Q: What are the starting sequences, and how does the binder sit?

A: The target is a hemerythrin-like domain-containing protein from Hyphomicrobiales: MELEQIISTMRSNFATQLILCEELEAIADSLPGDVDTQKCLQAARMIYPAIKRAHDFEENKVFPLLSTNMGSYYGDAQPPLASSLERLRYEHWEDESYAEELSDALAGRITDVANAETIGYMLRGFFEGLRRHIAFETEFILPLLVRRLEAEN

The starting binder is a nanobody: QVQLQESGGGLVQAGGSLRLSCAASGSTTTLYNAGWYRQAPGKEREQVAGIYGGDIEDYADSVKGRFTISRDNDTVYLQMNSLKPEDTAVYYCAANPDEDTLFFTDMEYWGQGTQVTVSS

Computed backbone of the complex, before any changes:
């Protein structure tokens, strides 16, 4: 897969996950009295696949590029990238686990008022964490790929 | 107006393969969110596979590992391998061009269907 395609796919995955965050926020804002239970069932099926696909792409295609030949493109002034990539892998695992628990909650008794309050907290914790994860990758990871592409052209 | 047309159906022996295609046409052509559905005689229509923004794929449990959904700009495909007689149905392509949501309850556009018959 060419570097231009990798960058394009990473940007597309960010856009999709940000749409996911907006939709989850809308669900959270609709609780408890205005919730669309069919939309919750759709979300329950879609959250994990959406983030898992993005995480697998990064771990299989992006992170290996950043782990090899880094010194030739970025110089000695780079921060310790290996520890940043290890943290991102851990965040992927954390968010995937969270997505599974959130998906189970969304498929359950969402119209129960006590459950709605708990699900609202879970939704907000999830989409805010995902936004921060994407913001970090947009600010610090994506530019490394762009600089490499520019160096190769 | 988007129009969806399925092709690639037919008669195949059990264990065989078919590839369905769904071509979109019209003034606005987008298969941003698309899926394959099937309806056997006397049964309700069920989703078989979906492909959504970011190329997120979803499959019914009954077809996981055997069916693969994919797409080009204006065409969606369903590769069906290891076909079984219970896969016999009319297969429908459906799409929703809404790029601002991942969580639909309904597809907006539907094709007319293509017959798949798997003989034992």
């Amino acid at each position: 897969m060419e570097l231009e395609q990798i960058i394009s796919t990473m940007r597309s995955n960010f856009a999709t996950q940000l749409i996911l965050c907006e939709e989850l926020e809308a669900i959270a804002d609709s609780l408890p009295g205005d919730v669309d239970t069919q939309k919750c069932l759709q979300a329950a099926r879609m959250i994990y696949p959406a983030i898992k696909r993005a995480h697998d792409f990064e771990e299989n295609k992006v992170f290996p590029l950043l782990s090899t030949n880094m010194g030739s493109y970025y110089g000695d002034a780079q921060p310790p990238l290996a520890s940043s990539l290890e943290r991102l892998r851990y965040e992927h695992w954390e968010d995937e686990s969270y997505a599974e628990e959130l998906s189970d909650a969304l498929a359950g008794r969402i119209t129960d008022v006590a459950n709605a309050e708990t699900i609202g907290y879970m939704l907000r914790g999830f989409f805010e964490g995902l936004r921060r994860h994407i913001a970090f990758e947009t600010e610090f990871i994506l530019p490394l790929l762009v600089r490499r592409l520019e160096a190769e052209n | 107006q988007v129009q969806l047309q399925e092709s690639g159906g037919g008669l195949v022996q059990a264990g065989g393969s078919l590839r369905l295609s769904c071509a979109a046409s019209g003034s606005t052509t987008t298969l941003y969110n698309a899926g394959w559905y099937r309806q056997a005689p006397g049964k309700e229509r069920e989703q078989v596979a979906g492909i959504y923004g970011g190329d997120i794929e979803d499959y019914a449990d009954s077809v996981k590992g055997r069916f693969t959904i994919s797409r080009d700009n204006d065409t969606v495909y369903l590769q069906m391998n290891s076909l079984k007689p219970e896969d016999t149905a009319v297969y429908y392509c459906a799409a929703n061009p809404d790029e601002d949501t991942l969580f639909f309850t309904d597809m907006e556009y539907w094709g007319q269907g293509t017959q798949v018959t798997v003989s034992s």

All structures and binding changes here come from computation, and none has been observed in an experiment. Residues are numbered sequentially along each chain, with no antibody numbering scheme.

The binder meets a helical surface with its CDR2 and CDR3 loops. In CDR2, Y52 rests against target M46, I56 lies on P49 and A50, and the backbones of G54 and D55 hydrogen-bond to R53. In CDR3, T101 hydrogen-bonds to target E23, L102 covers T16 and L20, and F103 sits among L20, E23, L24, I27, K39, Q42, A43 and M46. Each variant is compared with the reference, the best design up to that point.

Q: Does G53->I make the binder bind the target better?

A: Yes, predicted binding goes up. Binder G53, in CDR2, only grazes target T16, whereas isoleucine reaches I19. Elsewhere, binder D55 gains a salt bridge to R53, and the backbones of F103 and F104 gain hydrogen bonds to E23 and Q42, although L102 leaves T16. Pairing two hydrophobic side chains probably helps, as may the new polar contacts. This variant becomes the reference.

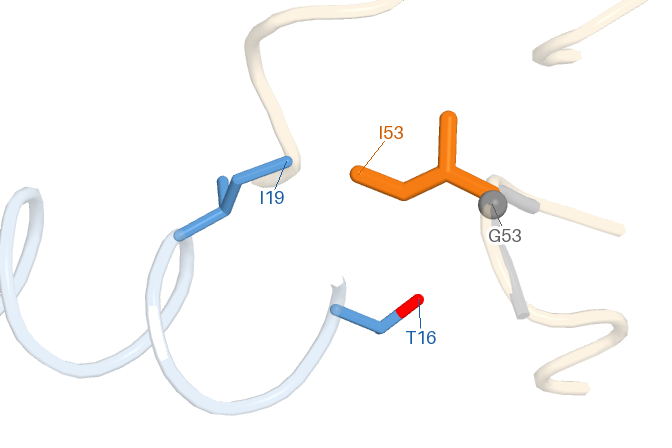
G53->I is shown with target T16 and I19, with the old side chain in gray, the new one in orange and target residues in blue. Throughout, dashed lines are the polar contacts of just the one model drawn; only those that persist from model to model count as bonds in the text.

Q: Consider L102->V. Does it raise, lower or preserve binding?

A: It lowers predicted binding sharply. Binder L102 lies against target L20 and hydrogen-bonds to E23 through its backbone. With valine, the binder cannot be placed reliably, so there are no new contacts to read. Valine is shorter and branches next to the backbone, so it may fail to reach L20 or may strain CDR3. Leucine stays.

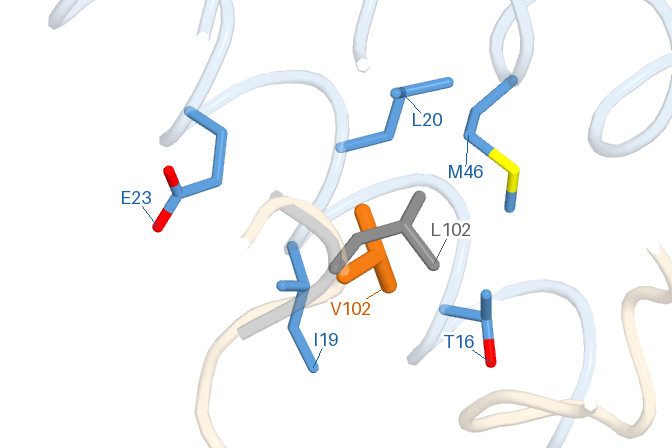
L102->V is shown with target T16, I19, L20, E23 and M46.

Q: F103->L: keep or toss, binding-wise?

A: Keep; modelled binding improves. Leucine gives up the ring's contacts with target L24 and I27 but retains L20, E23, K39, Q42, A43 and M46, along with the backbone hydrogen bond to E23. Binder D58 now leans on R45, while F104 loses its backbone bond to Q42. A smaller, more flexible side chain may fit this hollow more comfortably, even though it touches less of it. The mutation joins the reference.

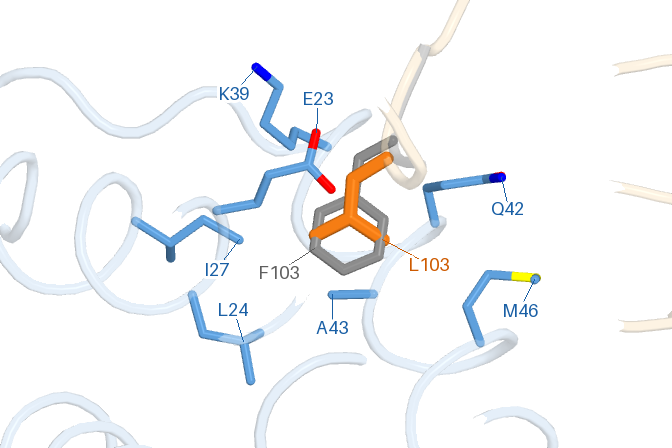
F103->L is shown with target E23, L24, I27, K39, Q42, A43 and M46.

Q: Does D55->W improve binding?

A: No, the variant is predicted to bind far worse. Binder D55 forms a salt bridge with target R53, and with tryptophan no dependable binding arrangement emerges. The mutation removes the negative charge that complements the arginine and adds a bulky ring to CDR2, and either change could be responsible. The reference keeps D55.

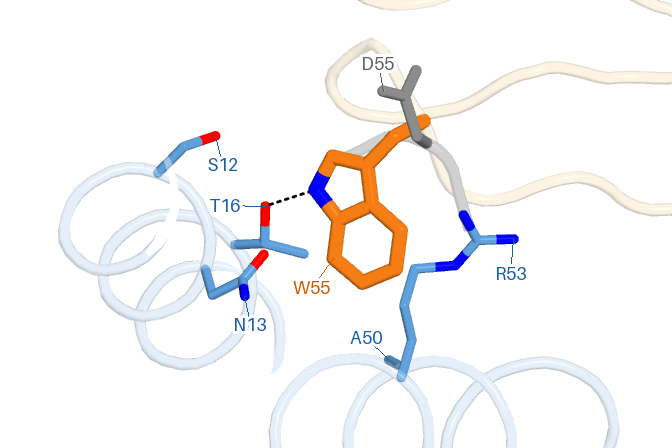
D55->W is shown with target S12, N13, T16, A50 and R53.

Q: What does D58->I do to binding?

A: It raises it, according to the prediction. Binder D58, at the end of CDR2, touches target R45 and forms a salt bridge with it. Isoleucine gives up that charge pair but stays against R45 and extends to M46 and P49. Methionine, proline and the carbon stem of arginine together offer a nonpolar surface, and covering it appears to be worth more than the salt bridge. I58 is carried forward.

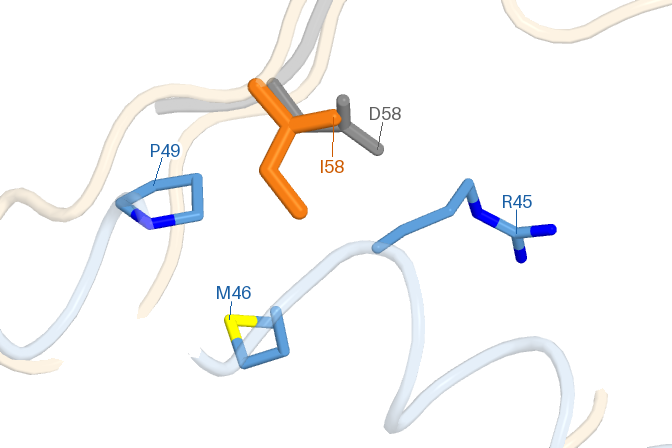
D58->I is shown with target R45, M46 and P49.

Q: Keep or toss I56->G?

A: Toss; computed binding worsens greatly. Binder I56 covers target M46, P49 and A50, and the glycine variant has no trustworthy placement on the target. Removing the side chain presumably uncovers this hydrophobic patch, and glycine may also loosen CDR2.

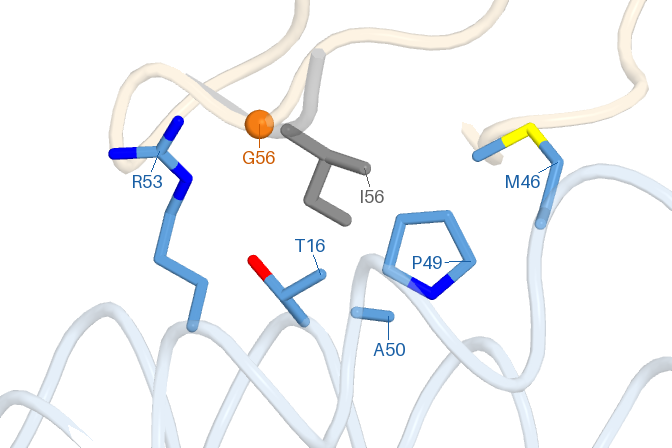
I56->G is shown with target T16, M46, P49, A50 and R53.

Q: Does F104->Y/T105->K make the binder bind better?

A: No, it is expected to bind worse. In CDR3, residue 104 only brushes target Q42 as either phenylalanine or tyrosine. T105 rests against Q38 and K39, whereas lysine merely skims D36 and Q38. Binder I58 also loses P49, and L103 loses K39. Lysine may be a poor neighbour for the positively charged K39, but the effects of the two mutations cannot be separated. Neither is kept.

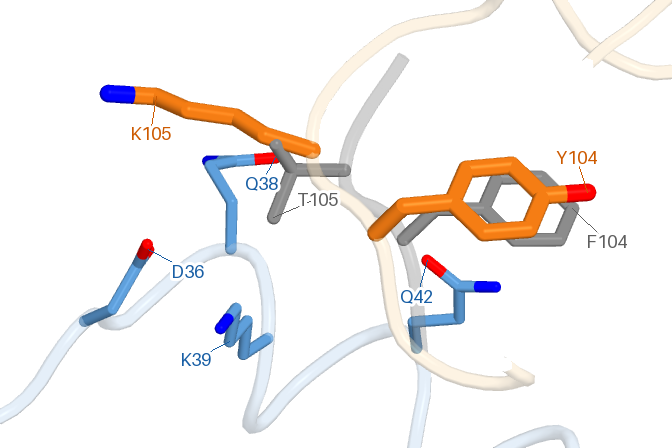
F104->Y/T105->K is shown with target D36, Q38, K39 and Q42.

Q: Consider D55->P. Does binding rise, fall or hold?

A: It falls steeply in the prediction. Binder D55 holds target R53 by both a salt bridge and a backbone hydrogen bond, while proline makes only glancing contact. Binder F104 gains contact with E23, Q42 and A43, but I58 loses P49, and L102 loses both M46 and a backbone bond to Q42. Proline restricts the backbone and, like tryptophan, lacks a charge. Together the two results suggest that the pairing with R53 matters, so D55 remains.

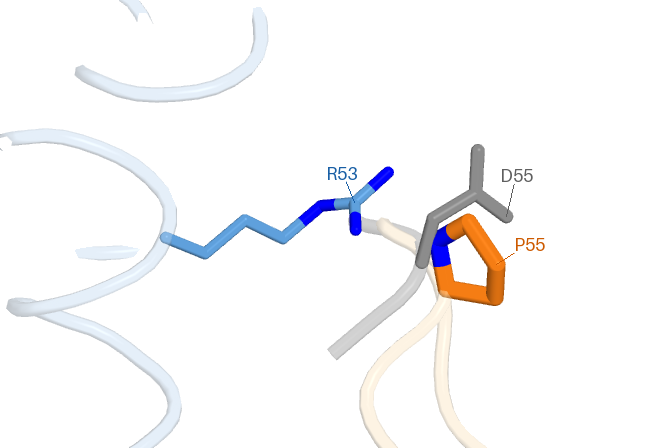
D55->P is shown with target R53.

Q: Y52->V/E57->G: keep or toss?

A: Toss; predicted binding is much weaker. Valine still touches target M46, as binder Y52 does, and glycine loses the faint contact of E57 with P49. Nearby, I56 comes off M46 and I58 off P49. In CDR3, L102 gains T16 and I19 and loses its backbone bond to Q42, while F104 gains one. Trimming both side chains may leave CDR2 less well supported, though this variant cannot show which mutation matters more.

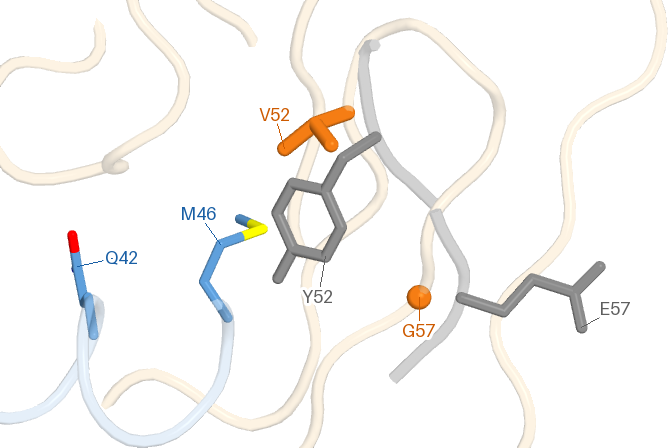
Y52->V/E57->G is shown with target Q42 and M46.

Q: Is binding any better with E57->D?

A: No, modelled binding is worse. Binder residue 57 keeps its negative charge and is only marginally in touch with target P49 before and after. The contacts do not explain the loss. The reference retains E57.

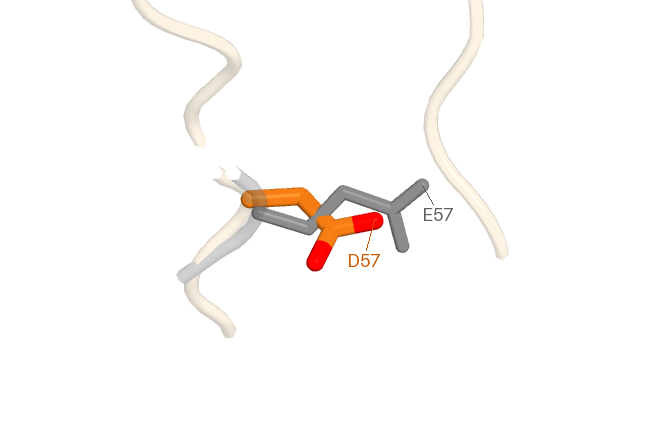
E57->D is shown with no target residue close enough to be drawn.

Q: Does I58->L raise, lower or preserve binding?

A: It roughly preserves predicted binding. Leucine covers target R45, M46 and P49 just as isoleucine does. The backbone hydrogen bonds from binder D55 to R53 and from L102 to Q42 disappear at no clear net cost. This patch seems to accept a hydrophobic side chain of this size with either branching pattern. With no gain, I58 stays.

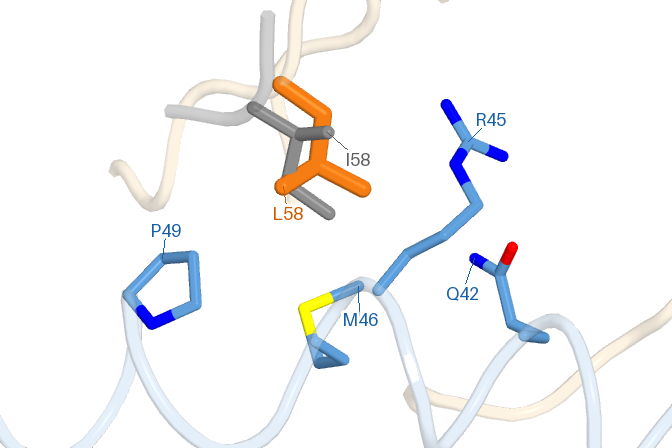
I58->L is shown with target Q42, R45, M46 and P49.

Q: Is I58->S/T101->H one to keep or toss?

A: Toss; expected binding drops a long way. In the reference, binder I58 lies across target R45, M46 and P49, and T101 only just reaches E23. The variant yields no reliable pose. A small polar serine would leave the nonpolar patch uncovered, consistent with isoleucine and leucine both outdoing or replacing aspartate there. Histidine could also crowd CDR3, so the loss cannot be assigned to serine alone.

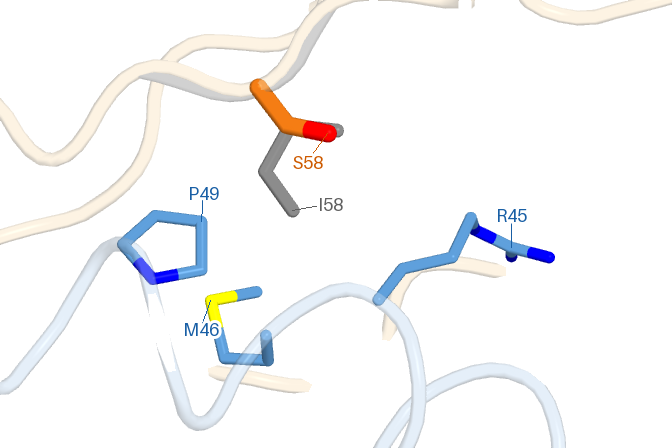
I58->S is shown with target R45, M46 and P49, with the variant laid onto the reference's pose.

Q: Does I53->D make the binder bind better?

A: No, it is predicted to bind much worse. Binder I53 sits against target I19. Aspartate instead touches and hydrogen-bonds to T16, and engages R53 through side-chain contact, a salt bridge and a backbone bond. Binder I56 gains R53 and L102 gains T16, but G54 and D55 lose their backbone bonds to R53, and I56 loses M46. The new polar contacts seem to displace existing ones while abandoning I19, so I53 is retained.

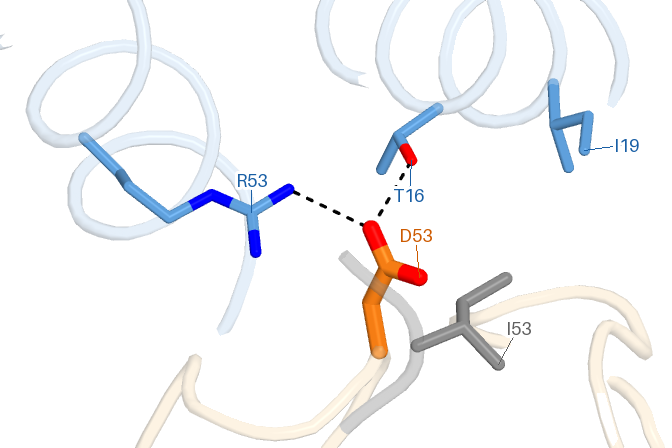
I53->D is shown with target T16, I19 and R53.

Q: Consider F104->L/D106->G. Which way does binding go?

A: It goes up in the prediction. Binder residue 104 only brushes target Q42 either way, and residue 106 has no lasting target contact as aspartate or glycine. L102 loses its backbone bond to Q42. These contacts do not account for the gain. CDR3 may settle into its shape more easily, but neither mutation can be credited alone. Both enter the reference.

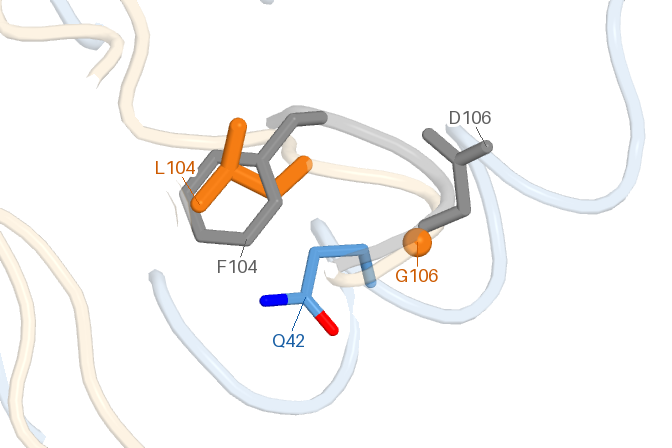
F104->L/D106->G is shown with target Q42.

Q: Y52->S: keep or toss, binding-wise?

A: Toss; computed binding worsens severely. In this reference, binder Y52 hydrogen-bonds to target Q42 and presses against M46. Serine loses the bond and scarcely reaches M46. The binder also shifts on the target, and D55 loses its salt bridge to R53. Serine has a hydroxyl but lacks the ring's reach and bulk. Along with the earlier variant containing valine, this suggests that the large side chain helps position CDR2.

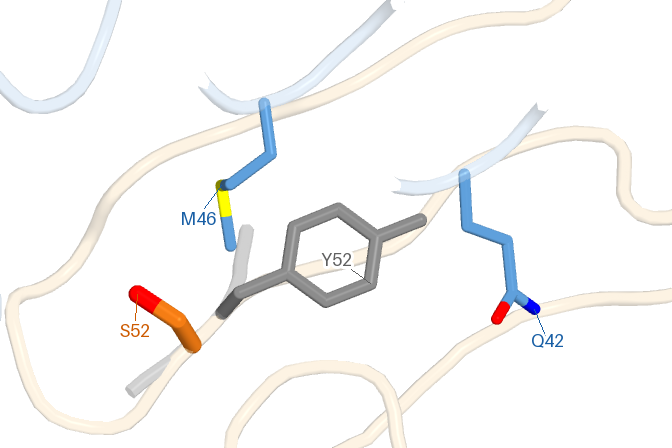
Y52->S is shown with target Q42 and M46.

Q: Does T101->S improve binding?

A: No, predicted binding stays about the same. Binder T101 is only in slight contact with target E23, while serine hydrogen-bonds to it. A bond at the surface competes with water, which may be why it brings no clear benefit. The reference is unchanged.

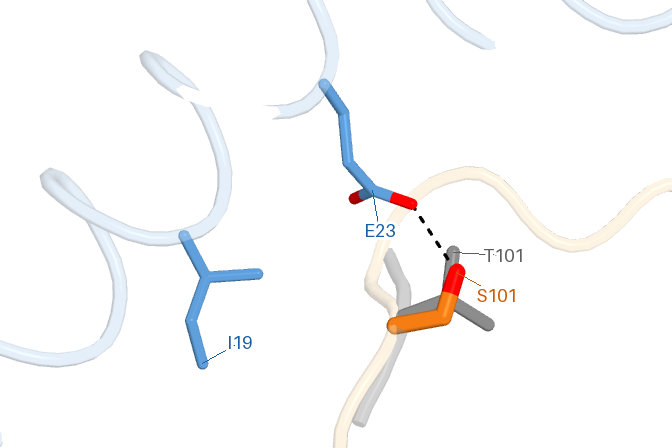
T101->S is shown with target I19 and E23.

Q: Which design is best overall?

A: The one carrying G53->I/D58->I/F103->L/F104->L/D106->G. It is predicted to bind far better than the start, and its interface is modelled with confidence. Its sequence is: QVQLQESGGGLVQAGGSLRLSCAASGSTTTLYNAGWYRQAPGKEREQVAGIYIGDIEIYADSVKGRFTISRDNDTVYLQMNSLKPEDTAVYYCAANPDEDTLLLTGMEYWGQGTQVTVSS

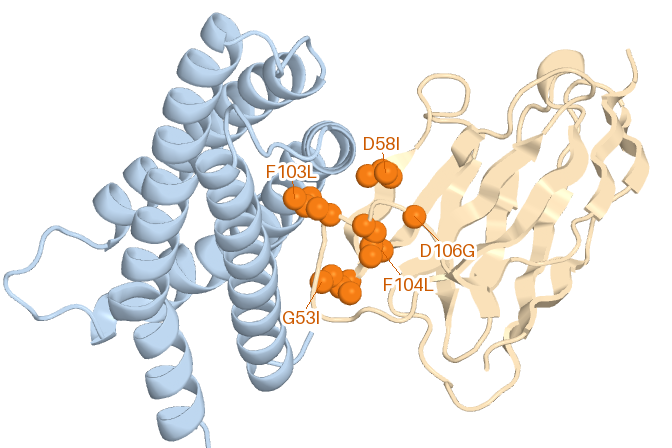
The whole final complex is shown with the target in pale blue, the binder in pale orange and side chains that differ from the start as orange spheres.

Q: What does this target want from a binder?

A: The predictions favor hydrophobic coverage around target M46, bordered by polar contacts. In CDR2, that means tyrosine at 52 to reach M46 and Q42, isoleucine at 56 over T16, M46, P49 and A50, and isoleucine or leucine at 58 against R45 and M46. Aspartate at 55 pairs with target R53, supported by the backbone of G54, while framework Q47 hydrogen-bonds to R45. Isoleucine is preferred to glycine or aspartate at 53, although its contact with I19 is not prominent in the final model.

In CDR3, the predictions favor leucine at 102, against target L20 and M46, and at 103, against E23, Q42, A43 and M46, with both backbones hydrogen-bonding to E23. T105 rests on Q38 and K39, position 101 accepts threonine or serine, and L104 and G106 are supported only as a pair.

The changes to avoid are shrinking binder residues 52, 56 or 102, replacing D55 with a bulky or rigid uncharged residue, shortening E57, and placing aspartate at 53 or 58. At both of those last positions, a salt bridge is predicted to serve less well than a fitting hydrophobic side chain.